# Mutations in a nanobody designed against a cupin type-2 domain-containing protein

The target was a eukaryotic cupin type-2 domain-containing protein.

Target sequence: MLRPFQSRPLATNGHKLREDGSRPRPVPTAALKVEKWDERRDGSLSKASVAEKLRKQGYTTNFYTFNPGTVFPDHSHQCHKKDSIVSGRMLFRMKGEEIVLQPGDMLEVPKGATHYAAVVGADPVVFVDASKK

Starting nanobody, numbered sequentially along the chain: EVQLQASGGGFVQPGGSLRLSCAASGATSSIGVMGWFRQAPGKEREFVSAILFMMDGIHYYADSVKGRFTISRDNSKNTVYLQMNSLRAEDTATYYCAWSNEVTLFFRFDYWGQGTQVTVSS

This is the structural model for those sequences.
């Protein structure tokens, strides 16, 4: 749905921020920067191989499993992140764009960038939280 | 079961500061969420702030307190603090802390403390 064009939602759960009467929709940047898994380059997809690829890129990694129904309302981090999916599917919304990350996908989230995330579907998500200082 | 003890309330003049704390004990989850809510007489309980105990401590504020309130945590003590600066008369309320063992839509919380009174009056 087109909204005129609102400042980005900050606390989406329970909050309906009015767009203000001056609002062109922000043009989405071409993109959320999503890296795809390539088995020739990266090996078979697994928790270990995802973590190893991220560590080679300089990230510190932690694993989480998020059950269906998990939602992270709009937030940001004080470090650069690369949010990575091993299994399951997770919706991300950032800068007016939405994408559903699939197994093997890695999304760069710049320091300070506001984003929303949610588990989609009935399967848990195996997630790698990767941070770079 | 999770038990919560909130403290730090008091009387303060407008523009003043208070620091609330909430200590959680019992069967807490490493991916838990602690939230602050408040309720003034005759009003519905409203969300104030929340912080997650995972990752880098993702946190949230109600619009009415952004820039004035700061939530933080001490993982070694399962304790969350709410630093309240630039207090206003409309901040007068009983403040409750709450805990959930999961991050869910709408931040539904199953465990609640008894509350601590904050009174901002000239």
């Amino acid at each position: 749905m087109l909204r005129p064009f609102q400042s980005r939602p900050l606390a989406t759960n329970g909050h309906k921020l009015r767009e203000d009467g001056s609002r062109p929709r922000p043009v989405p940047t071409a993109a959320l920067k999503v890296e795809k898994w390539d088995e020739r380059r990266d090996g078979s997809l697994s928790k270990a191989s995802v973590a190893e690829k991220l560590r080679k890129q300089g990230y510190t990694t932690n694993f989480y499993t998020f059950n269906p129904g998990t939602v992270f309302p709009d937030h940001s981090h004080q470090c650069h992140k690369k949010d990575s999916i091993v299994s399951g599917r997770m919706l991300f919304r950032m800068k007016g764009e939405e994408i559903v990350l699939q197994p093997g996908d890695m999304l760069e989230v710049p320091k300070g960038a506001t984003h929303y995330a949610a588990v989609v579907g009935a399967d848990p998500v195996v997630f790698v939280d990767a941070s770079k200082k | 079961e999770v038990q919560l003890q909130a403290s730090g309330g008091g009387f303060v003049q407008p523009g003043g500061s208070l620091r609330l704390s909430c200590a959680a004990s019992g069967a807490t989850s490493s991916i838990g969420v602690m939230g602050w809510f408040r309720q003034a007489p005759g009003k519905e309980r409203e969300f104030v702030s929340a912080i997650l105990f995972m990752m880098d401590g993702i946190h949230y504020y109600a619009d009415s307190v952004k820039g004035r309130f700061t939530i933080s945590r001490d993982n070694s003590k399962n304790t969350v603090y709410l630093q309240m600066n630039s207090l206003r008369a409309e901040d007068t309320a009983t403040y409750y802390c709450a805990w959930s063992n999961e991050v869910t839509l709408f931040f539904r919380f199953d465990y609640w403390g008894q509350g601590t009174q904050v009174t901002v009056s000239s």

All structures and outcomes below were computed, not measured in an assay.

## Design 1: p.Met55Tyr

In the starting nanobody, the first baseline, Met55 of CDR2 formed a backbone hydrogen bond to target Tyr64 and lay against Tyr64, Phe66, Phe127 and Asp129. Swapped into the baseline, p.Met55Tyr was predicted to impair binding severely. The mutant could not be placed reliably on the target, so its contacts were unknown. A side chain ending in a polar hydroxyl may have fitted poorly in this largely aromatic patch. Met55 was retained.

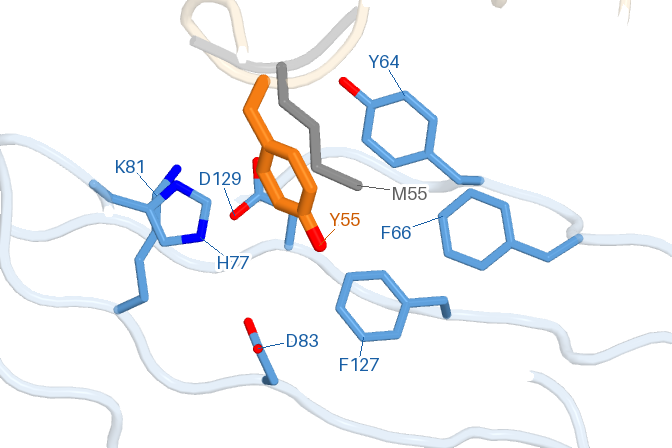
Close-up of p.Met55Tyr, with the old side chain in gray, the new one in orange and target residues, including Tyr64, Phe66, Phe127 and Asp129, in blue. In every panel, a dashed line is a polar contact in that particular model; the text goes by what most predictions agree on, which may be fewer bonds.

## Design 2: p.Glu102Gln

Binder Glu102, in CDR3, had no persistent contact with the target. Against the baseline, p.Glu102Gln was predicted to give a better binder. The binding pose moved, but Gln102 also lacked a stable partner in this model, so direct contacts did not explain the gain. Glutamine keeps the shape and polarity of glutamate without its charge, which may have been easier to accommodate near the interface. This design became the baseline.

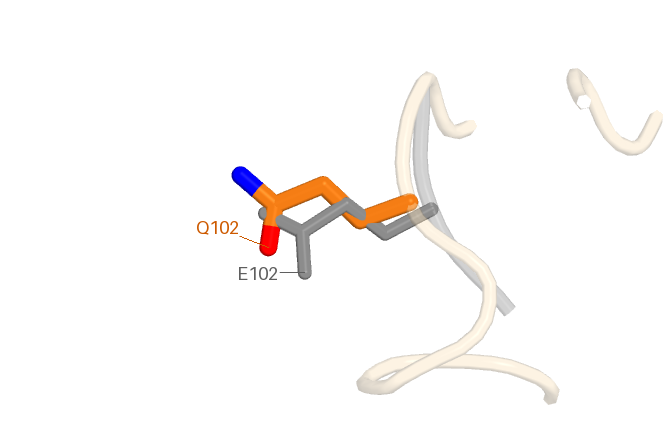
Close-up of p.Glu102Gln, with no target residue near enough to be drawn.

## Design 3: p.Met54Ile

Met54 of the binder's CDR2 rested against the rings of target Tyr64, Phe66 and Phe72. Introducing p.Met54Ile lowered predicted binding. Ile54 reached the same residues, although the pose shifted. Isoleucine is shorter and branches next to the backbone, so it may have filled the space between the rings less well than flexible methionine. The mutation was not kept.

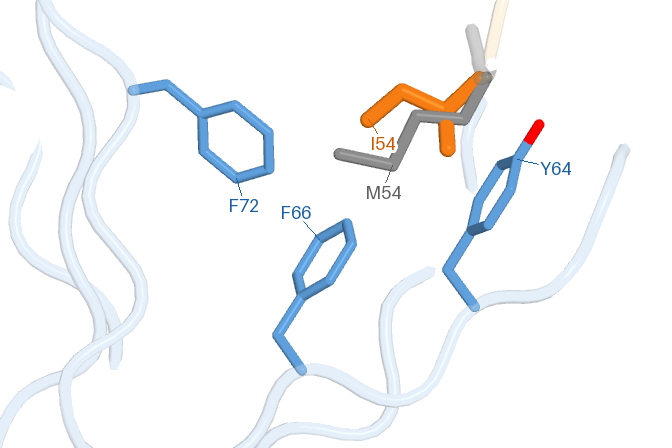
Close-up of p.Met54Ile with target Tyr64, Phe66 and Phe72, the old binder superposed on the new pose.

## Design 4: p.Phe107Ile

In the baseline, CDR3 residue Phe107 touched Phe5, near the target's N terminus. The modelled effect of p.Phe107Ile was a probable impairment. In an altered pose, Ile107 formed a main-chain hydrogen bond with target His15 and leaned on Leu17. Binder Ile31 also reached target Phe66, and binder Val103 gained a main-chain hydrogen bond with target Val71. These additions brought no net benefit, perhaps because the broad aromatic face at position 107 had been lost. Phe107 was retained.

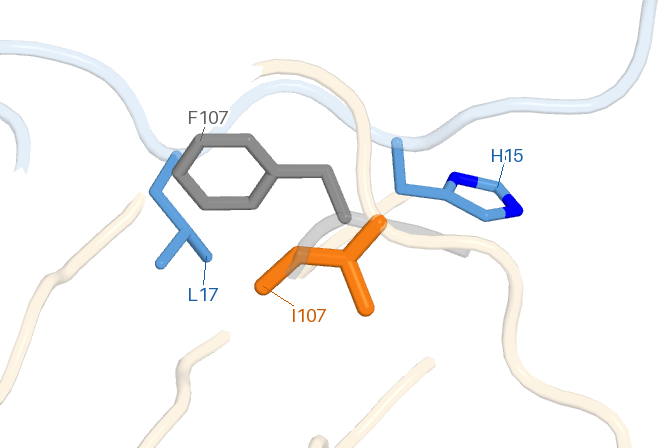
Close-up of p.Phe107Ile with target His15 and Leu17, the old binder overlaid on the new pose.

## Design 5: p.Leu105Gly

Binder Leu105, in CDR3, had touched target Val71 in the starting design but had no consistent partner in the baseline. The p.Leu105Gly mutation left the predicted hold on the target tighter. The pose changed, and both Gly105 and binder Val103 formed main-chain hydrogen bonds with target Val71, while binder Ile58 lost contact with target Phe72. Removing a bulky side chain and freeing the backbone probably let CDR3 settle alongside the target loop. This design became the baseline.

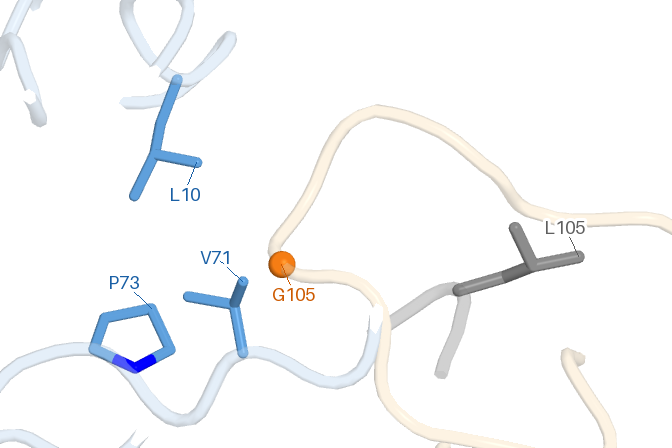
Close-up of p.Leu105Gly with target Leu10, Val71 and Pro73, the old binder superposed on the new pose.

## Design 6: p.Leu52Phe

Leu52, in the binder's CDR2, sat against target Phe72. With p.Leu52Phe in place, the modelled nanobody plausibly bound less well. Phe52 still met Phe72, and binder Asp56 gained a salt bridge with target Lys81, but a hydrogen bond that binder Gln102 made to target Asn67 in the baseline disappeared. The site may have required the particular shape of leucine, with a larger ring disturbing the fit of nearby CDR3. The baseline was unchanged.

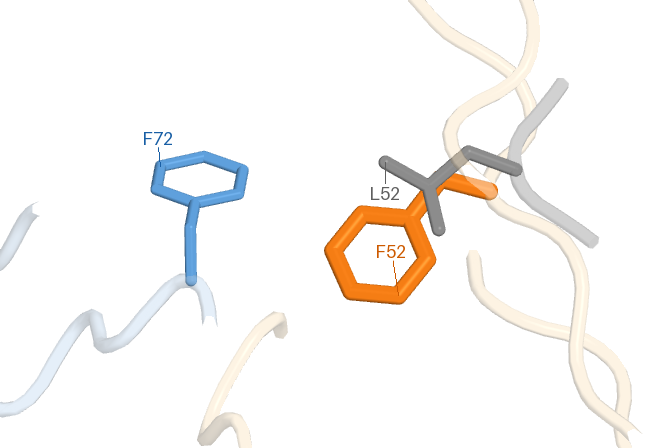
Close-up of p.Leu52Phe with target Phe72.

## Design 7: p.Leu52Met

The same binder leucine, in contact with target Phe72, was replaced by methionine. Exchanged into the baseline, p.Leu52Met sharply impaired computed binding. Met52 kept the Phe72 contact, but the pose moved, and hydrogen bonds were lost from binder Gln102 to target Asn67 and from binder Val103 to target Val71. Together with design 6, this suggested that hydrophobicity alone was insufficient and that compact, branched leucine helped hold CDR3 in position. Leu52 was retained.

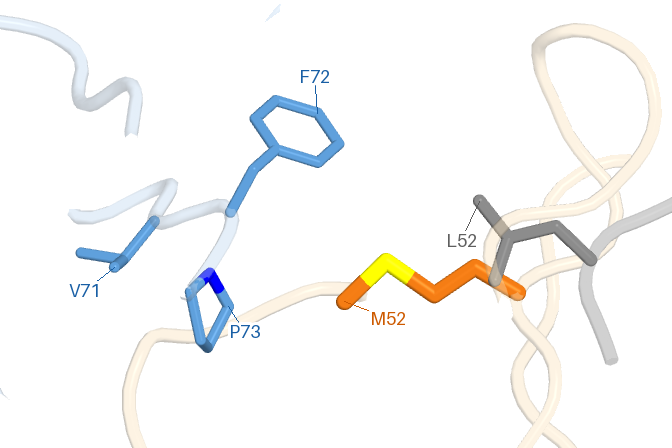
Close-up of p.Leu52Met with target Val71, Phe72 and Pro73.

## Design 8: p.Met55Tyr and p.Thr104Asn

Binder Met55 now contacted target Tyr64, Phe66 and Asp129 and kept its backbone hydrogen bond to Tyr64, while Thr104 of CDR3 only grazed target Gly69 and Val71. Relative to the baseline, p.Met55Tyr with p.Thr104Asn was predicted to give a far poorer binder. No dependable pose emerged. Tyr55 alone had behaved similarly in design 1 and was the likelier cause, but the effect of Asn104 could not be separated. Neither mutation was kept.

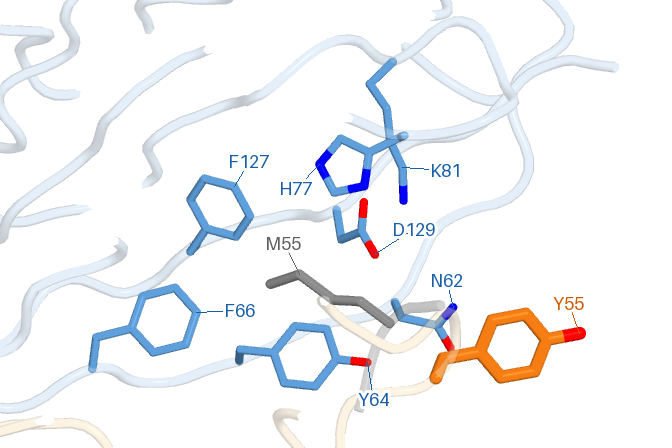
Close-up of p.Met55Tyr with target residues including Tyr64, Phe66, Phe127 and Asp129.

## Design 9: p.Gln102Arg

Binder Gln102 was hydrogen-bonded to target Asn67 in the baseline. Introducing p.Gln102Arg greatly lowered predicted binding. Arg102 found no lasting partner and the pose shifted, although binder Asp56 gained a salt bridge with target Lys81. A long, positively charged side chain apparently suited this uncharged target loop less well than a neutral amide. Gln102 was retained.

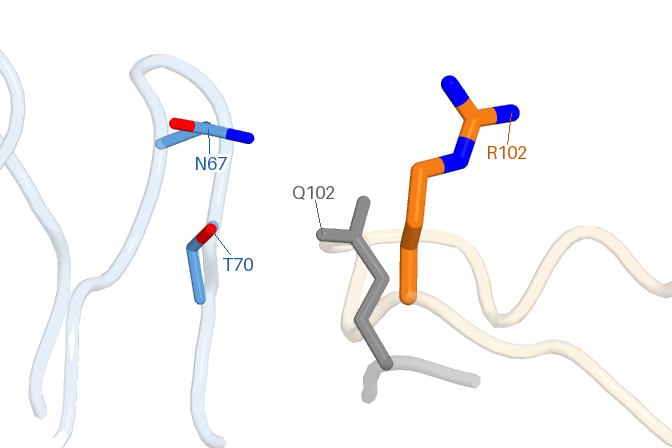
Close-up of p.Gln102Arg with target Asn67 and Thr70.

## Design 10: p.Phe106Trp

Phe106 of the binder's CDR3 lay against target Leu10 and Pro73. For p.Phe106Trp, the prediction was a probable loss of affinity. Trp106 instead contacted target Phe5 and Arg8 in a displaced pose. Binder Val103 and Gly105 lost their main-chain hydrogen bonds with target Val71; Val103 now touched target Thr70, and Gly105 bonded to the backbone of target Gly69. The larger indole may have pushed CDR3 out of register with the target loop. The mutation was discarded.

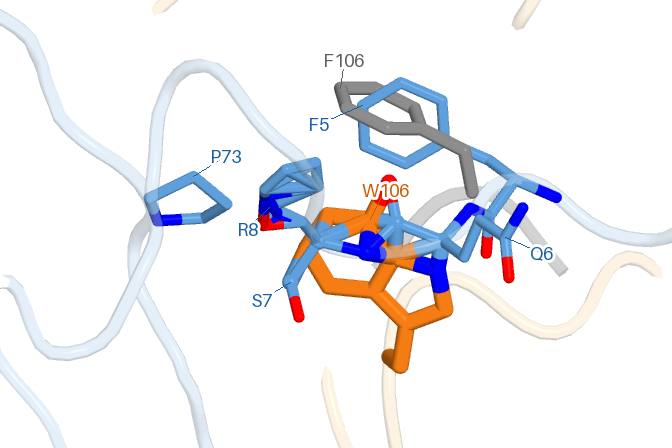
Close-up of p.Phe106Trp with target Phe5, Gln6, Ser7, Arg8 and Pro73, the old binder overlaid on the new pose.

## Design 11: p.Ile31Gln and p.Phe106Asp

Binder Ile31, in CDR1, touched target Tyr64, and binder Phe106 touched target Leu10 and Pro73. Together, p.Ile31Gln and p.Phe106Asp left the computed hold on the target tighter than that of the baseline. Gln31 preserved the Tyr64 contact and added a hydrogen bond to the backbone of target Thr65, whereas Asp106 had no regular partner. As the pose adjusted, binder Gln102 exchanged its bond to target Asn67 for one to the backbone of Pro68, and binder Gly105 lost its bond with target Val71.

Glutamine can both pack against a ring and bond to an exposed strand backbone, and the smaller Asp106 may have given CDR3 more room. Neither mutation was tested alone, so the gain could not be apportioned. Both were carried into the new baseline.

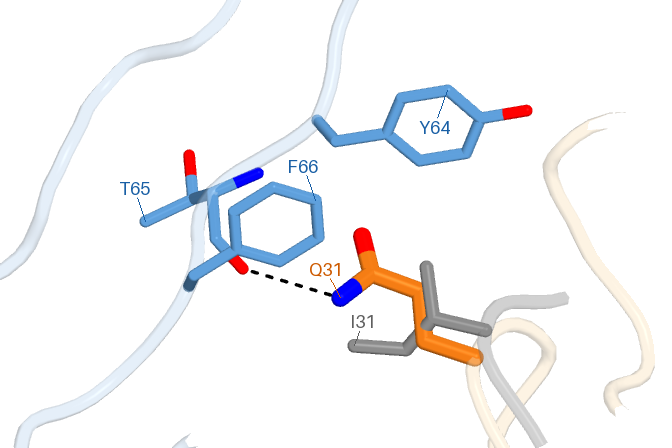
Close-up of p.Ile31Gln with target Tyr64, Thr65 and Phe66.

## Design 12: p.Gln102Glu

Binder Gln102 now formed hydrogen bonds to target Thr70 and the backbone of Pro68. With the reversion p.Gln102Glu in place, the nanobody plausibly bound worse, according to the prediction. Glu102 bonded to target Asn67 instead. An amide can donate a hydrogen bond to a backbone carbonyl, as a carboxylate cannot, which probably explained the loss of the Pro68 interaction. The preference agreed with design 2, and Gln102 was kept.

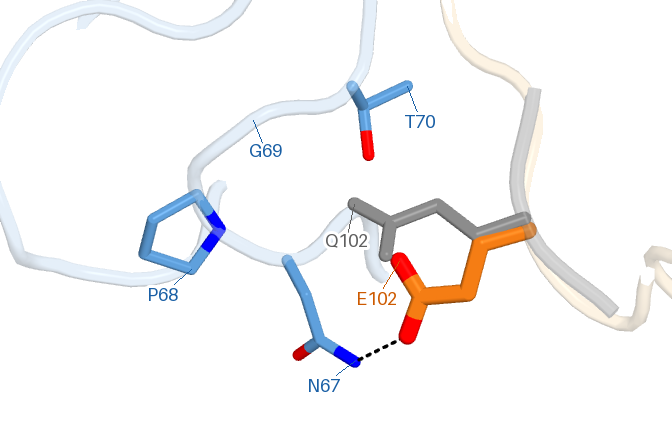
Close-up of p.Gln102Glu with target Asn67, Pro68, Gly69 and Thr70.

## Design 13: p.Asp56Gln and p.Gln102Leu

In the baseline, Asp56 of CDR2 formed a salt bridge with target Lys81, and binder Gln102 bonded to target Pro68 and Thr70. Swapped in together, p.Asp56Gln and p.Gln102Leu strongly impaired modelled binding. The pose shifted, leaving Gln56 only brushing target Asn62, Cys79, Asp129 and Ser131, and Leu102 in marginal contact with target Thr70. Glutamine lacks the charge for a salt bridge and the leucine side chain cannot form hydrogen bonds, so either loss could have contributed. Neither mutation was adopted.

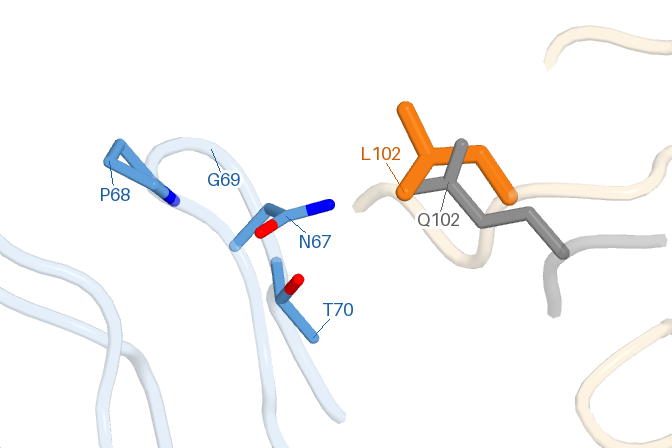
Close-up of p.Gln102Leu with target Asn67, Pro68, Gly69 and Thr70.

## Design 14: p.Gly57Asp

Binder Gly57, in CDR2, made no sustained contact with the target. Compared with the baseline, p.Gly57Asp was predicted to yield a poorer binder. Asp57 gained a hydrogen bond to target His77 and a salt bridge with Lys81. However, binder Gln31, Met55 and Val103 lost their packing against target Tyr64, Asp129 and Phe72, respectively. The loop may have needed the backbone freedom of glycine, and the new polar contacts apparently did not compensate for the lost packing. Gly57 was retained.

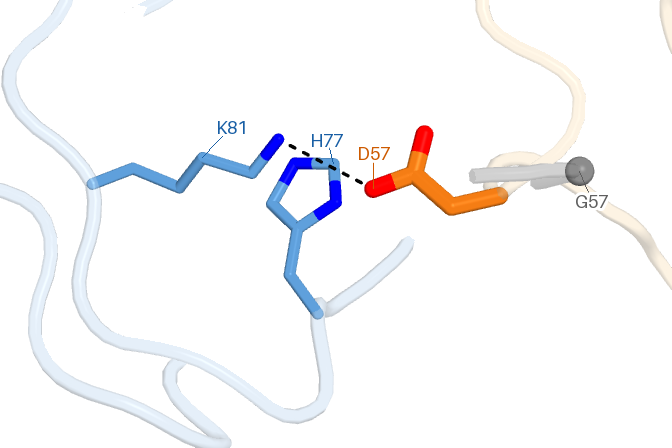
Close-up of p.Gly57Asp with target His77 and Lys81.

## Design 15: p.Met55Phe

Binder Met55 contacted target Tyr64, Phe66, Phe72 and Asp129, with a backbone hydrogen bond to Tyr64. Introducing p.Met55Phe left predicted binding essentially intact. In a shifted pose, Phe55 kept that packing and also reached target Phe127, but the backbone bond was absent and binder Tyr60 lost contact with target His75. Gains and losses appeared to balance. Tolerance of this ring pointed to the hydroxyl as the problem with tyrosine, although the baselines differed. Met55 was kept.

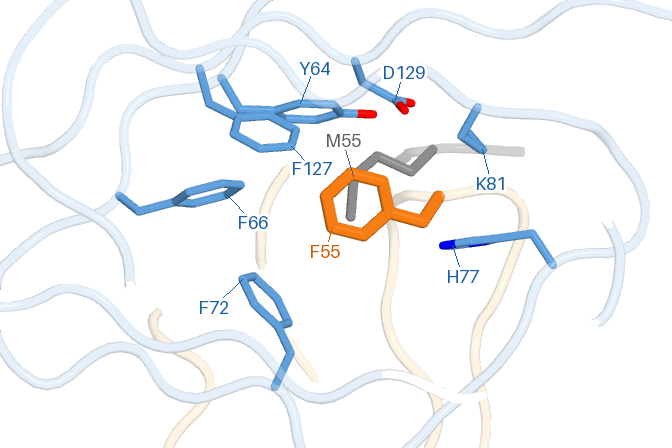
Close-up of p.Met55Phe with target residues including Tyr64, Phe66, Phe72, Phe127 and Asp129.

## Best design and preferences of the target

Design 11 was the best overall, carrying p.Ile31Gln, p.Glu102Gln, p.Leu105Gly and p.Phe106Asp. It was predicted to bind far better than the starting nanobody, with moderate confidence in the modelled interface.

Final sequence: EVQLQASGGGFVQPGGSLRLSCAASGATSSQGVMGWFRQAPGKEREFVSAILFMMDGIHYYADSVKGRFTISRDNSKNTVYLQMNSLRAEDTATYYCAWSNQVTGDFRFDYWGQGTQVTVSS

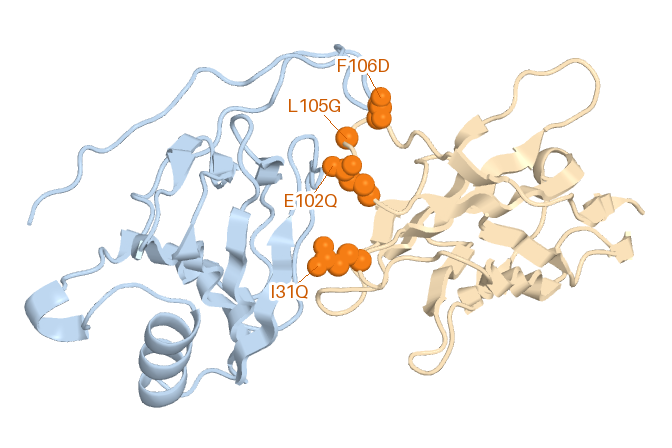
The whole final complex, with the target in pale blue, the binder in pale orange and side chains that differ from the start as orange spheres.

The predictions favored a hydrophobic CDR2 core against target Tyr64, Phe66 and Phe72, with leucine at binder position 52, methionine at 54, and methionine or phenylalanine at 55. Beside it, binder Asp56 paired with target Lys81, Ile58 lay on target His75 and His77, and framework Tyr60 met target Pro73 and His75. The value of these neighboring residues was not tested individually.

Around this core, the models favored neutral amides able to bond to the target backbone: binder Gln102 at target Pro68 and, less certainly, binder Gln31 at target Thr65. CDR3 fared best with glycine at 105 and phenylalanine at 107, the latter resting on target Pro73, while binder Val103 bonded to target Val71 and packed against Phe72. Binder position 106 did not need to be aromatic.

The predictions disfavored either charge at binder position 102, phenylalanine or methionine at 52, isoleucine at 54 or 107, tyrosine at 55, aspartate at 57 and tryptophan at 106. Added contacts did not improve predicted binding when they came at the expense of the existing fit along the target segment from Tyr64 to Pro73.